The surface this nanobody covers on its target, a DUF2158 domain-containing protein from Dyadobacter sp. CECT 9275, consists of strands and adjoining loops. It mixes hydrophobic side chains with histidines and a few charged residues.

Target sequence: MKVPNTFPRNYSNPEWCPIQIYRKGDTIVLKLNKYHVPLSPGAGNAMESEDHPILGKVILHFHPIANVVFVSLFGEVIRFNEDTCLN

Starting nanobody: QVQLQESGGGLEQPGGSLRLSCATSGVLKIVLEQGWYRQAPGKQRELVATFLRGGEIAYADFVEGRFTISRDNAKNTVYLQMNGLRPEDTAVYYCHALEFLGRRVRLVHYWGQGTQVTVSS

Predicted complex (target, then binder):
Amino acid sequence: MKVPNTFPRNYSNPEWCPIQIYRKGDTIVLKLNKYHVPLSPGAGNAMESEDHPILGKVILHFHPIANVVFVSLFGEVIRFNEDTCLN
Amino acid sequence: QVQLQESGGGLEQPGGSLRLSCATSGVLKIVLEQGWYRQAPGKQRELVATFLRGGEIAYADFVEGRFTISRDNAKNTVYLQMNGLRPEDTAVYYCHALEFLGRRVRLVHYWGQGTQVTVSS
């Protein structure tokens, strides 16, 4: 169980638009602004996409105990911290 | 080629201490995580402590302040100081690193061979 079991989940980084990760049926989807990117299991406990024409190949890695996710966008890896709406 | 090599495991009494070391040979470029996992017999491998990209350190809840991760970048070595050892800490401890390969847009996990820590019951 490398992926959270409750959705949707929201993450932010001060230099990027926020992301939402949600489940559509059996598929995990990353939402960034207007883009919705389906993800499937890939190597190394990561979720990954096909090449997106704008974002490139997207990799999503949930940290096992910290409330962070590492996301590849535009060929770079970015750390996003999970938002807690009650704080 | 990147290789991780652990040392420092052994047998201790409850309440005792051990210091694990993990030397890295080769060059890691974009490191997302670097730290320690453990695996007890019949259980899944679980995170103990790790440095995260950005400078944050994460500890598993079971650590309860007893373990401290540190590193010496000049020696390419990561340490785990283990104090207040309990029988339930008995496991093989693995050094771990997670690298992002920008050229291929891939994550790569690196694991050491593991070092046994045994705490007598």
């Amino acid at each position: 169980m490398k992926v959270p079991n409750t959705f949707p989940r929201n993450y932010s980084n001060p230099e990027w638009c926020p992301i939402q990760i949600y489940r559509k049926g059996d598929t995990i989807v990353l939402k960034l602004n207007k883009y919705h990117v389906p993800l499937s299991p890939g190597a190394g406990n990561a979720m990954e996409s096909e090449d997106h024409p704008i974002l490139g190949k997207v990799i999503l890695h949930f940290h096992p105990i910290a409330n962070v996710v590492f996301v590849s966008l535009f060929g770079e890896v970015i750390r996003f911290n999970e938002d807690t709406c009650l704080n | 080629q990147v290789q991780l090599q652990e040392s420092g495991g052994g047998l201790e009494q409850p309440g005792g201490s051990l210091r694990l070391s993990c030397a890295t040979s080769g060059v890691l470029k974009i490191v997302l995580e670097q730290g320690w996992y453990r695996q007890a017999p019949g259980k899944q491998r679980e995170l103990v402590a790790t440095f995260l990209r950005g400078g944050e350190i994460a500890y598993a809840d079971f650590v309860e302040g007893r373990f401290t991760i540190s590193r010496d970048n000049a020696k390419n070595t990561v340490y785990l100081q283990m104090n207040g050892l309990r029988p339930e800490d008995t496991a093989v401890y693995y050094c771990h690193a997670l690298e992002f390969l920008g050229r291929r847009v891939r994550l790569v996990h690196y694991w050491g061979q593991g070092t046994q820590v045994t705490v007598s019951s």

Every structure and binding effect described here is predicted by computation, not measured. Numbering is sequential along each chain rather than following an antibody scheme, and all mutations are in the binder.

## Round 1: F100Y + V105I

With F100Y + V105I, the design is superior to the start by the score. In CDR3, Y100 keeps phenylalanine's packing on target S72, G75 and V77, gives up E76, and adds a hydrogen bond to the G75 backbone. I105 touches target K57 and I59, as valine did. The new bond plausibly helps, though neither mutation is tested alone. Both carry forward.

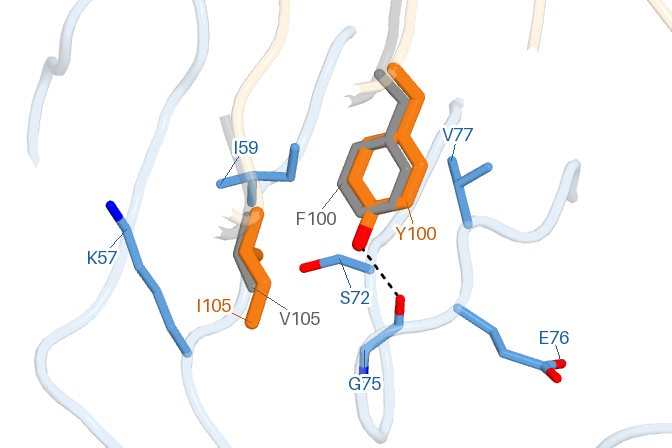
F100Y + V105I near target K57, I59, G75 and V77, with old side chains gray, new ones orange and target residues blue. Each close-up shows one of several predicted models, with close polar atoms joined by dashes; the discussion ignores those that don't recur across predictions.

## Round 2: L32I + Y59T

L32I + Y59T proves far inferior to the best design so far. CDR1 residue 32 still rests on target F70 and V77, and CDR2 residue 59 still only grazes target I65. Despite some new packing elsewhere, binder Y100 and H109 lose their hydrogen bonds to the target backbone, which may explain the drop.

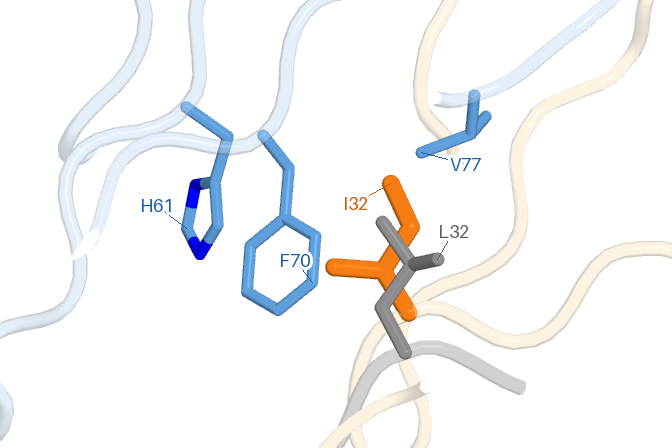
L32I beside target H61, F70 and V77.

## Round 3: E56T + A58V + Y100N

The score rates E56T + A58V + Y100N far inferior, and no reliable binding pose emerges. Threonine cannot keep E56's salt bridge to target R79, asparagine lacks Y100's ring, and valine adds bulk beside target I65. Any of these could contribute.

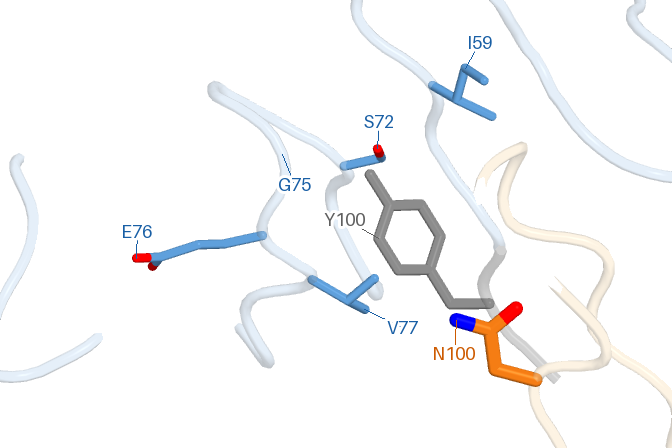
Y100N near target S72, G75 and V77.

## Round 4: L32I + G54V + Y100K

L32I + G54V + Y100K is far inferior, leaving the binder's placement uncertain. Lysine puts a charge where tyrosine lay against target V77, while valine may constrain CDR2 where glycine skimmed target R79. L32I also appeared in round 2, so the cause stays ambiguous.

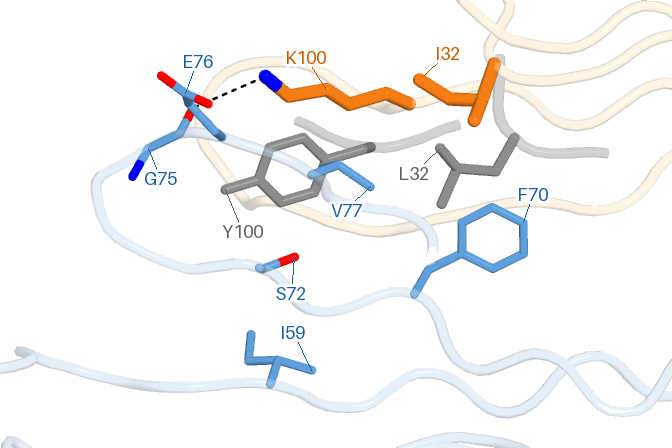
Y100K and L32I near target F70, G75 and V77.

## Round 5: R53Y + Y59D + L98F

Combining R53Y + Y59D + L98F gives a far inferior score and no dependable complex. R53 had packed on target F70 and made a backbone hydrogen bond with R79, while L98 lay against target H61. Rigid rings may fit these places poorly, but the new charge at binder 59 could also matter.

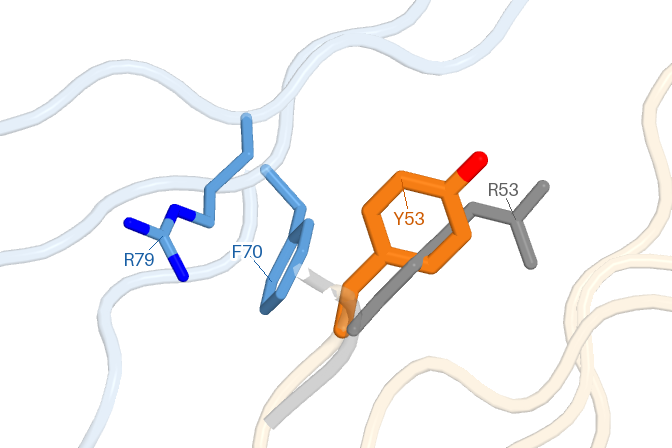
R53Y near target F70 and R79, with the variant laid onto the earlier design's pose.

## Round 6: A58V

A58V scores about level with the best design so far and is not kept. Valine extends alanine's contact with target I65 to H63 and A66, while framework L47 loses target P64. This tolerance suggests that round 3's drop involved its other mutations.

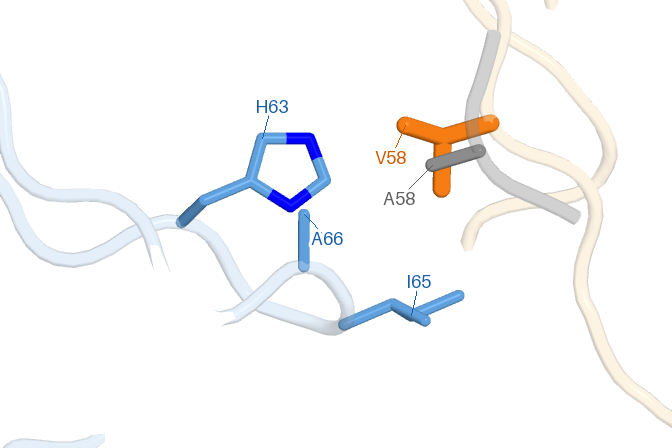
A58V beside target H63, I65 and A66.

## Round 7: L32F + T50G + G102R

L32F + T50G + G102R comes out far inferior, without a trustworthy pose. Phenylalanine may crowd leucine's place on target F70 and V77. Binder T50 and G102 had only brushed target H63 and G75, respectively, but adding or removing glycine can alter backbone shape.

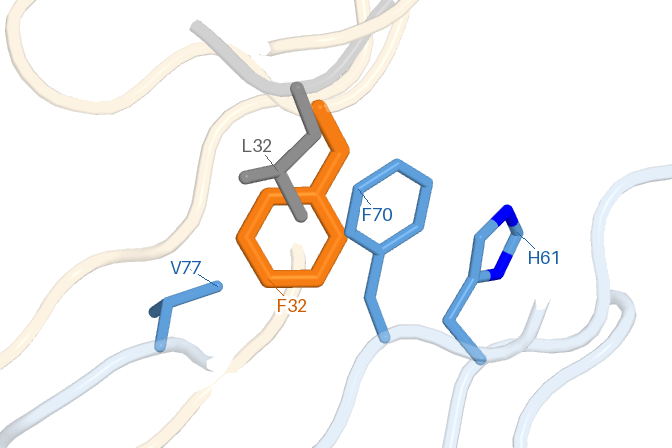
L32F beside target H61, F70 and V77.

## Round 8: E33M + E56Q

By the score, E33M + E56Q is far inferior, and the pose becomes uncertain. Two carboxylates disappear: E33 hydrogen-bonded to target H61, and E56 paired with target R79. Methionine and glutamine retain similar reach without the charge, suggesting that at least one acid matters.

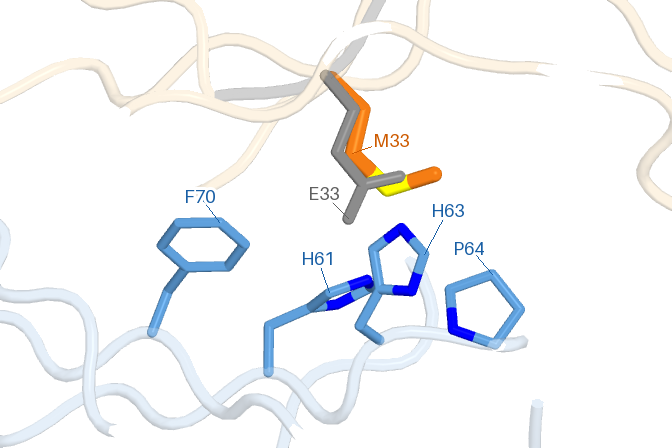
E33M near target H61, H63 and F70.

## Round 9: G102K

G102K is superior by the score and joins the best design so far. Where glycine scarcely reached target G75, lysine forms a salt bridge with target E76, the likely source of the gain. Arginine offered the same charge in round 7, but its two companion mutations may have masked any benefit.

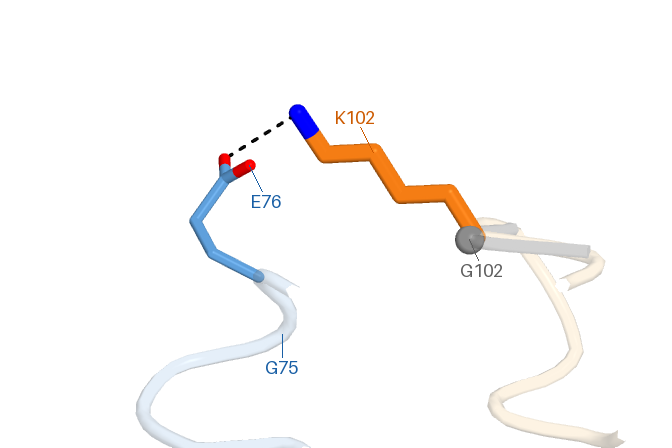
G102K beside target G75 and E76.

## Round 10: L52W

L52W yields a far inferior design. Leucine packed on target H63; tryptophan also hydrogen-bonds to it and reaches A66, V68 and R79. However, binder E56 loses packing on R79, and Y100 on G75. The large ring may unsettle the surrounding fit, so extra contacts need not mean stronger predicted binding.

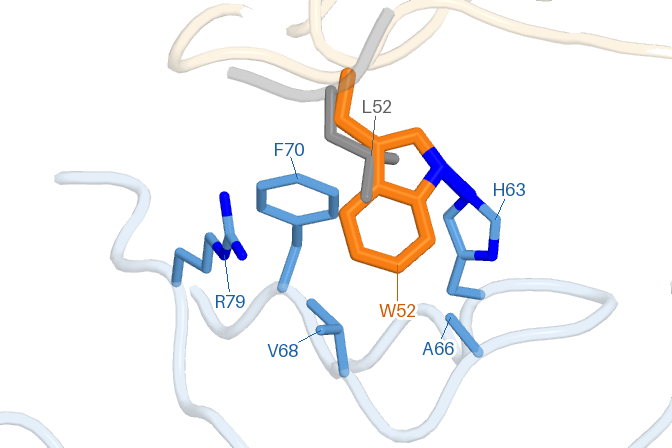
L52W among target H63, A66, V68 and R79.

## Round 11: K102G + I105V

Two reversions, K102G + I105V, leave the design inferior by the score. The salt bridge to target E76 disappears, while V105 adds contact with target I59 and binder L107 gains target A46. Read with round 9, this suggests the charge pair outweighs that packing.

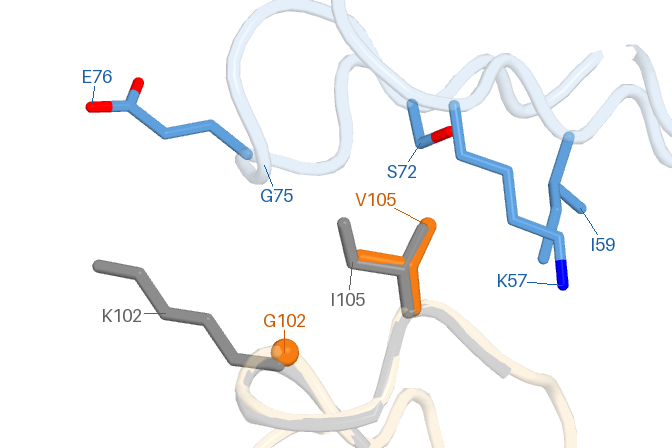
I105V and K102G near target K57, I59 and E76.

## Round 12: T50I + L107N

For T50I + L107N, the score is far inferior and no convincing pose is found. Polar asparagine probably substitutes poorly for leucine against target I59 and H61, although isoleucine's added bulk near target H63 may share responsibility.

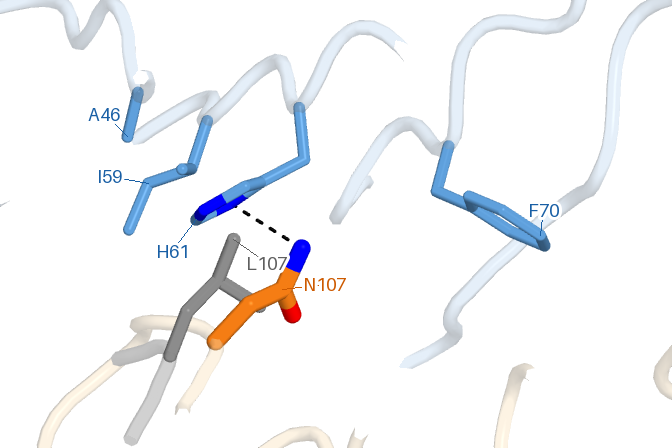
L107N near target A46, I59 and H61.

## Round 13: L32M + A58Q

L32M + A58Q ranks as far inferior. Methionine retains leucine's partners, target F70 and V77, but the binder adopts a different pose. Residue 58, previously just brushing target H63 and A66, now hydrogen-bonds to R79. The shift may cost more than this bond returns.

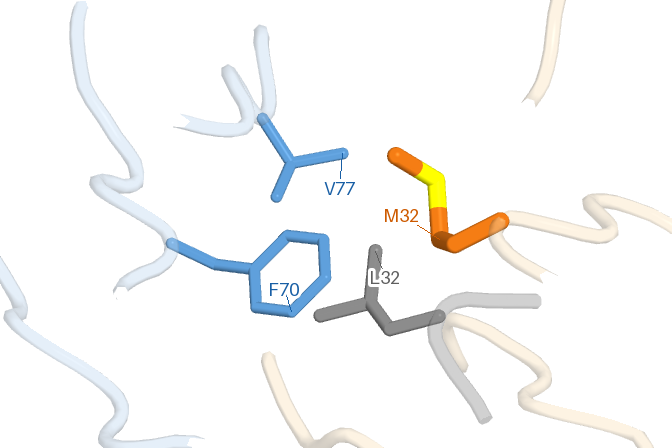
L32M beside target F70 and V77.

## Round 14: L98F + Y100H + R106V

L98F + Y100H + R106V is far inferior by the score, with no reliably placed binder. Histidine lacks tyrosine's reach, which may matter for bonding to target G75, and phenylalanine again replaces leucine against target H61. R106 had no consistent target contact, so any effect there may be indirect.

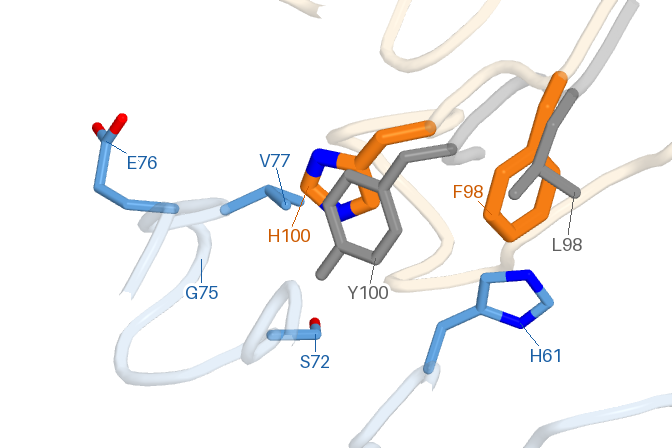
Y100H and L98F near target H61, G75 and V77.

## Round 15: L107W

On its own, L107W makes the design far inferior. Tryptophan keeps leucine's partners, target I59 and H61, and adds A46, L60, F70 and V77. Meanwhile binder I105 trades target K57 for I59, and E56 loses packing on target R79. As in round 10, bulk seems to disturb the fit elsewhere.

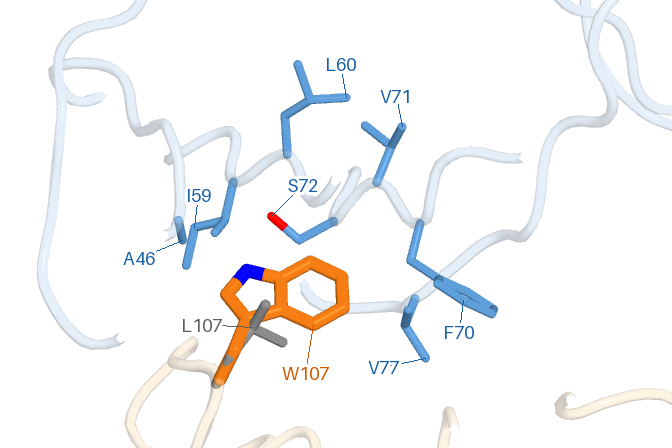
L107W among target A46, I59, F70 and V77.

## Round 16: L52I + E56D + R104G

The score finds L52I + E56D + R104G superior, and all three carry forward. I52 adds target F70 to its H63 contact, and the shorter D56 preserves the salt bridge to target R79. G104 grazes target K57, where arginine had no stable contact; losing that positive charge may ease the approach.

Binder I105 gains a backbone hydrogen bond with K57 and takes over packing on target G75 from Y100, while T50 settles against H63. No single mutation can be credited.

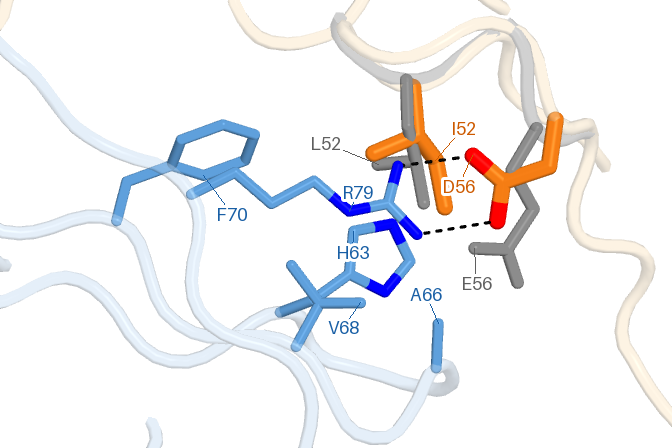
L52I and E56D near target H63, F70 and R79.

## Round 17: I105F

I105F is inferior to the best design so far. Phenylalanine keeps contact with target G75 but loses both the packing and the backbone hydrogen bond with K57, and binder Y100 loses target I59. The ring probably fits this space less well than a branched aliphatic side chain.

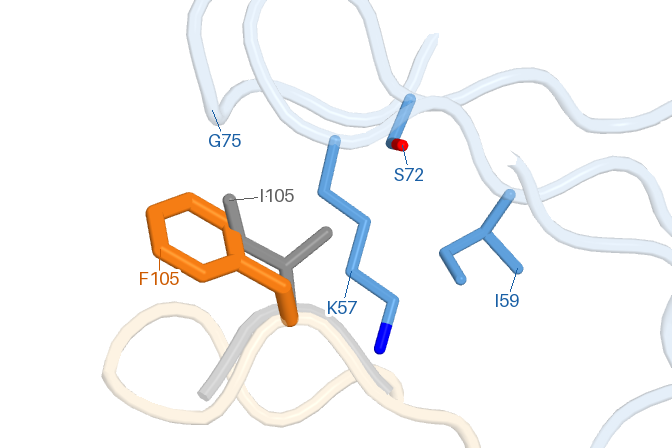
I105F near target K57, I59 and G75.

## What this target wants

The best design overall comes from round 16 and carries L52I + E56D + F100Y + G102K + R104G + V105I. It is far superior to the start by the score, with a confidently predicted interface.

Final nanobody: QVQLQESGGGLEQPGGSLRLSCATSGVLKIVLEQGWYRQAPGKQRELVATFIRGGDIAYADFVEGRFTISRDNAKNTVYLQMNGLRPEDTAVYYCHALEYLKRGIRLVHYWGQGTQVTVSS

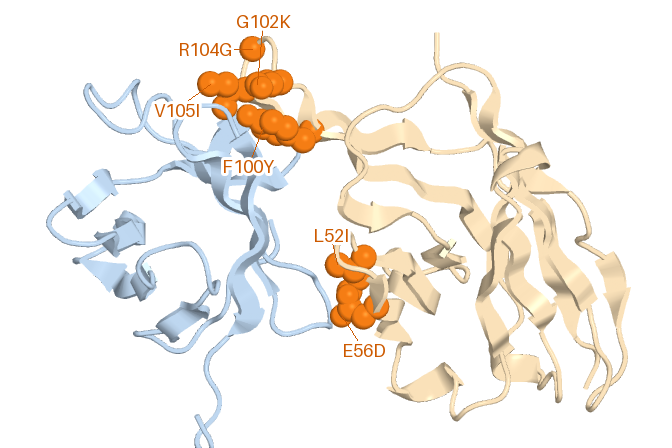
The final complex, with the target pale blue, the binder pale orange and side chains that differ from the start as orange spheres.

The predictions favor medium-sized aliphatic residues for packing: binder L32 on target F70 and V77, I52 on H63 and F70, L98 on H61, I105 on K57 and G75, and L107 on A46, I59 and H61. They favor tyrosine at binder 100, combining a ring against target I59, S72 and V77 with a hydrogen bond to the G75 backbone.

Around this packing, they favor complementary polar groups: an acid at binder 56 for target R79, lysine at 102 for target E76, and E33 for target H61. Binder R53, I105 and H109 add backbone-mediated hydrogen bonds with target R79, K57 and G44, respectively.

The clearest thing to avoid is aromatic bulk at binder 52, 105 or 107, where single mutations each weaken predicted binding. Replacing L32, L98 or Y100, or neutralizing the acids at 33 and 56, also looks risky, though that evidence comes only from combined mutations.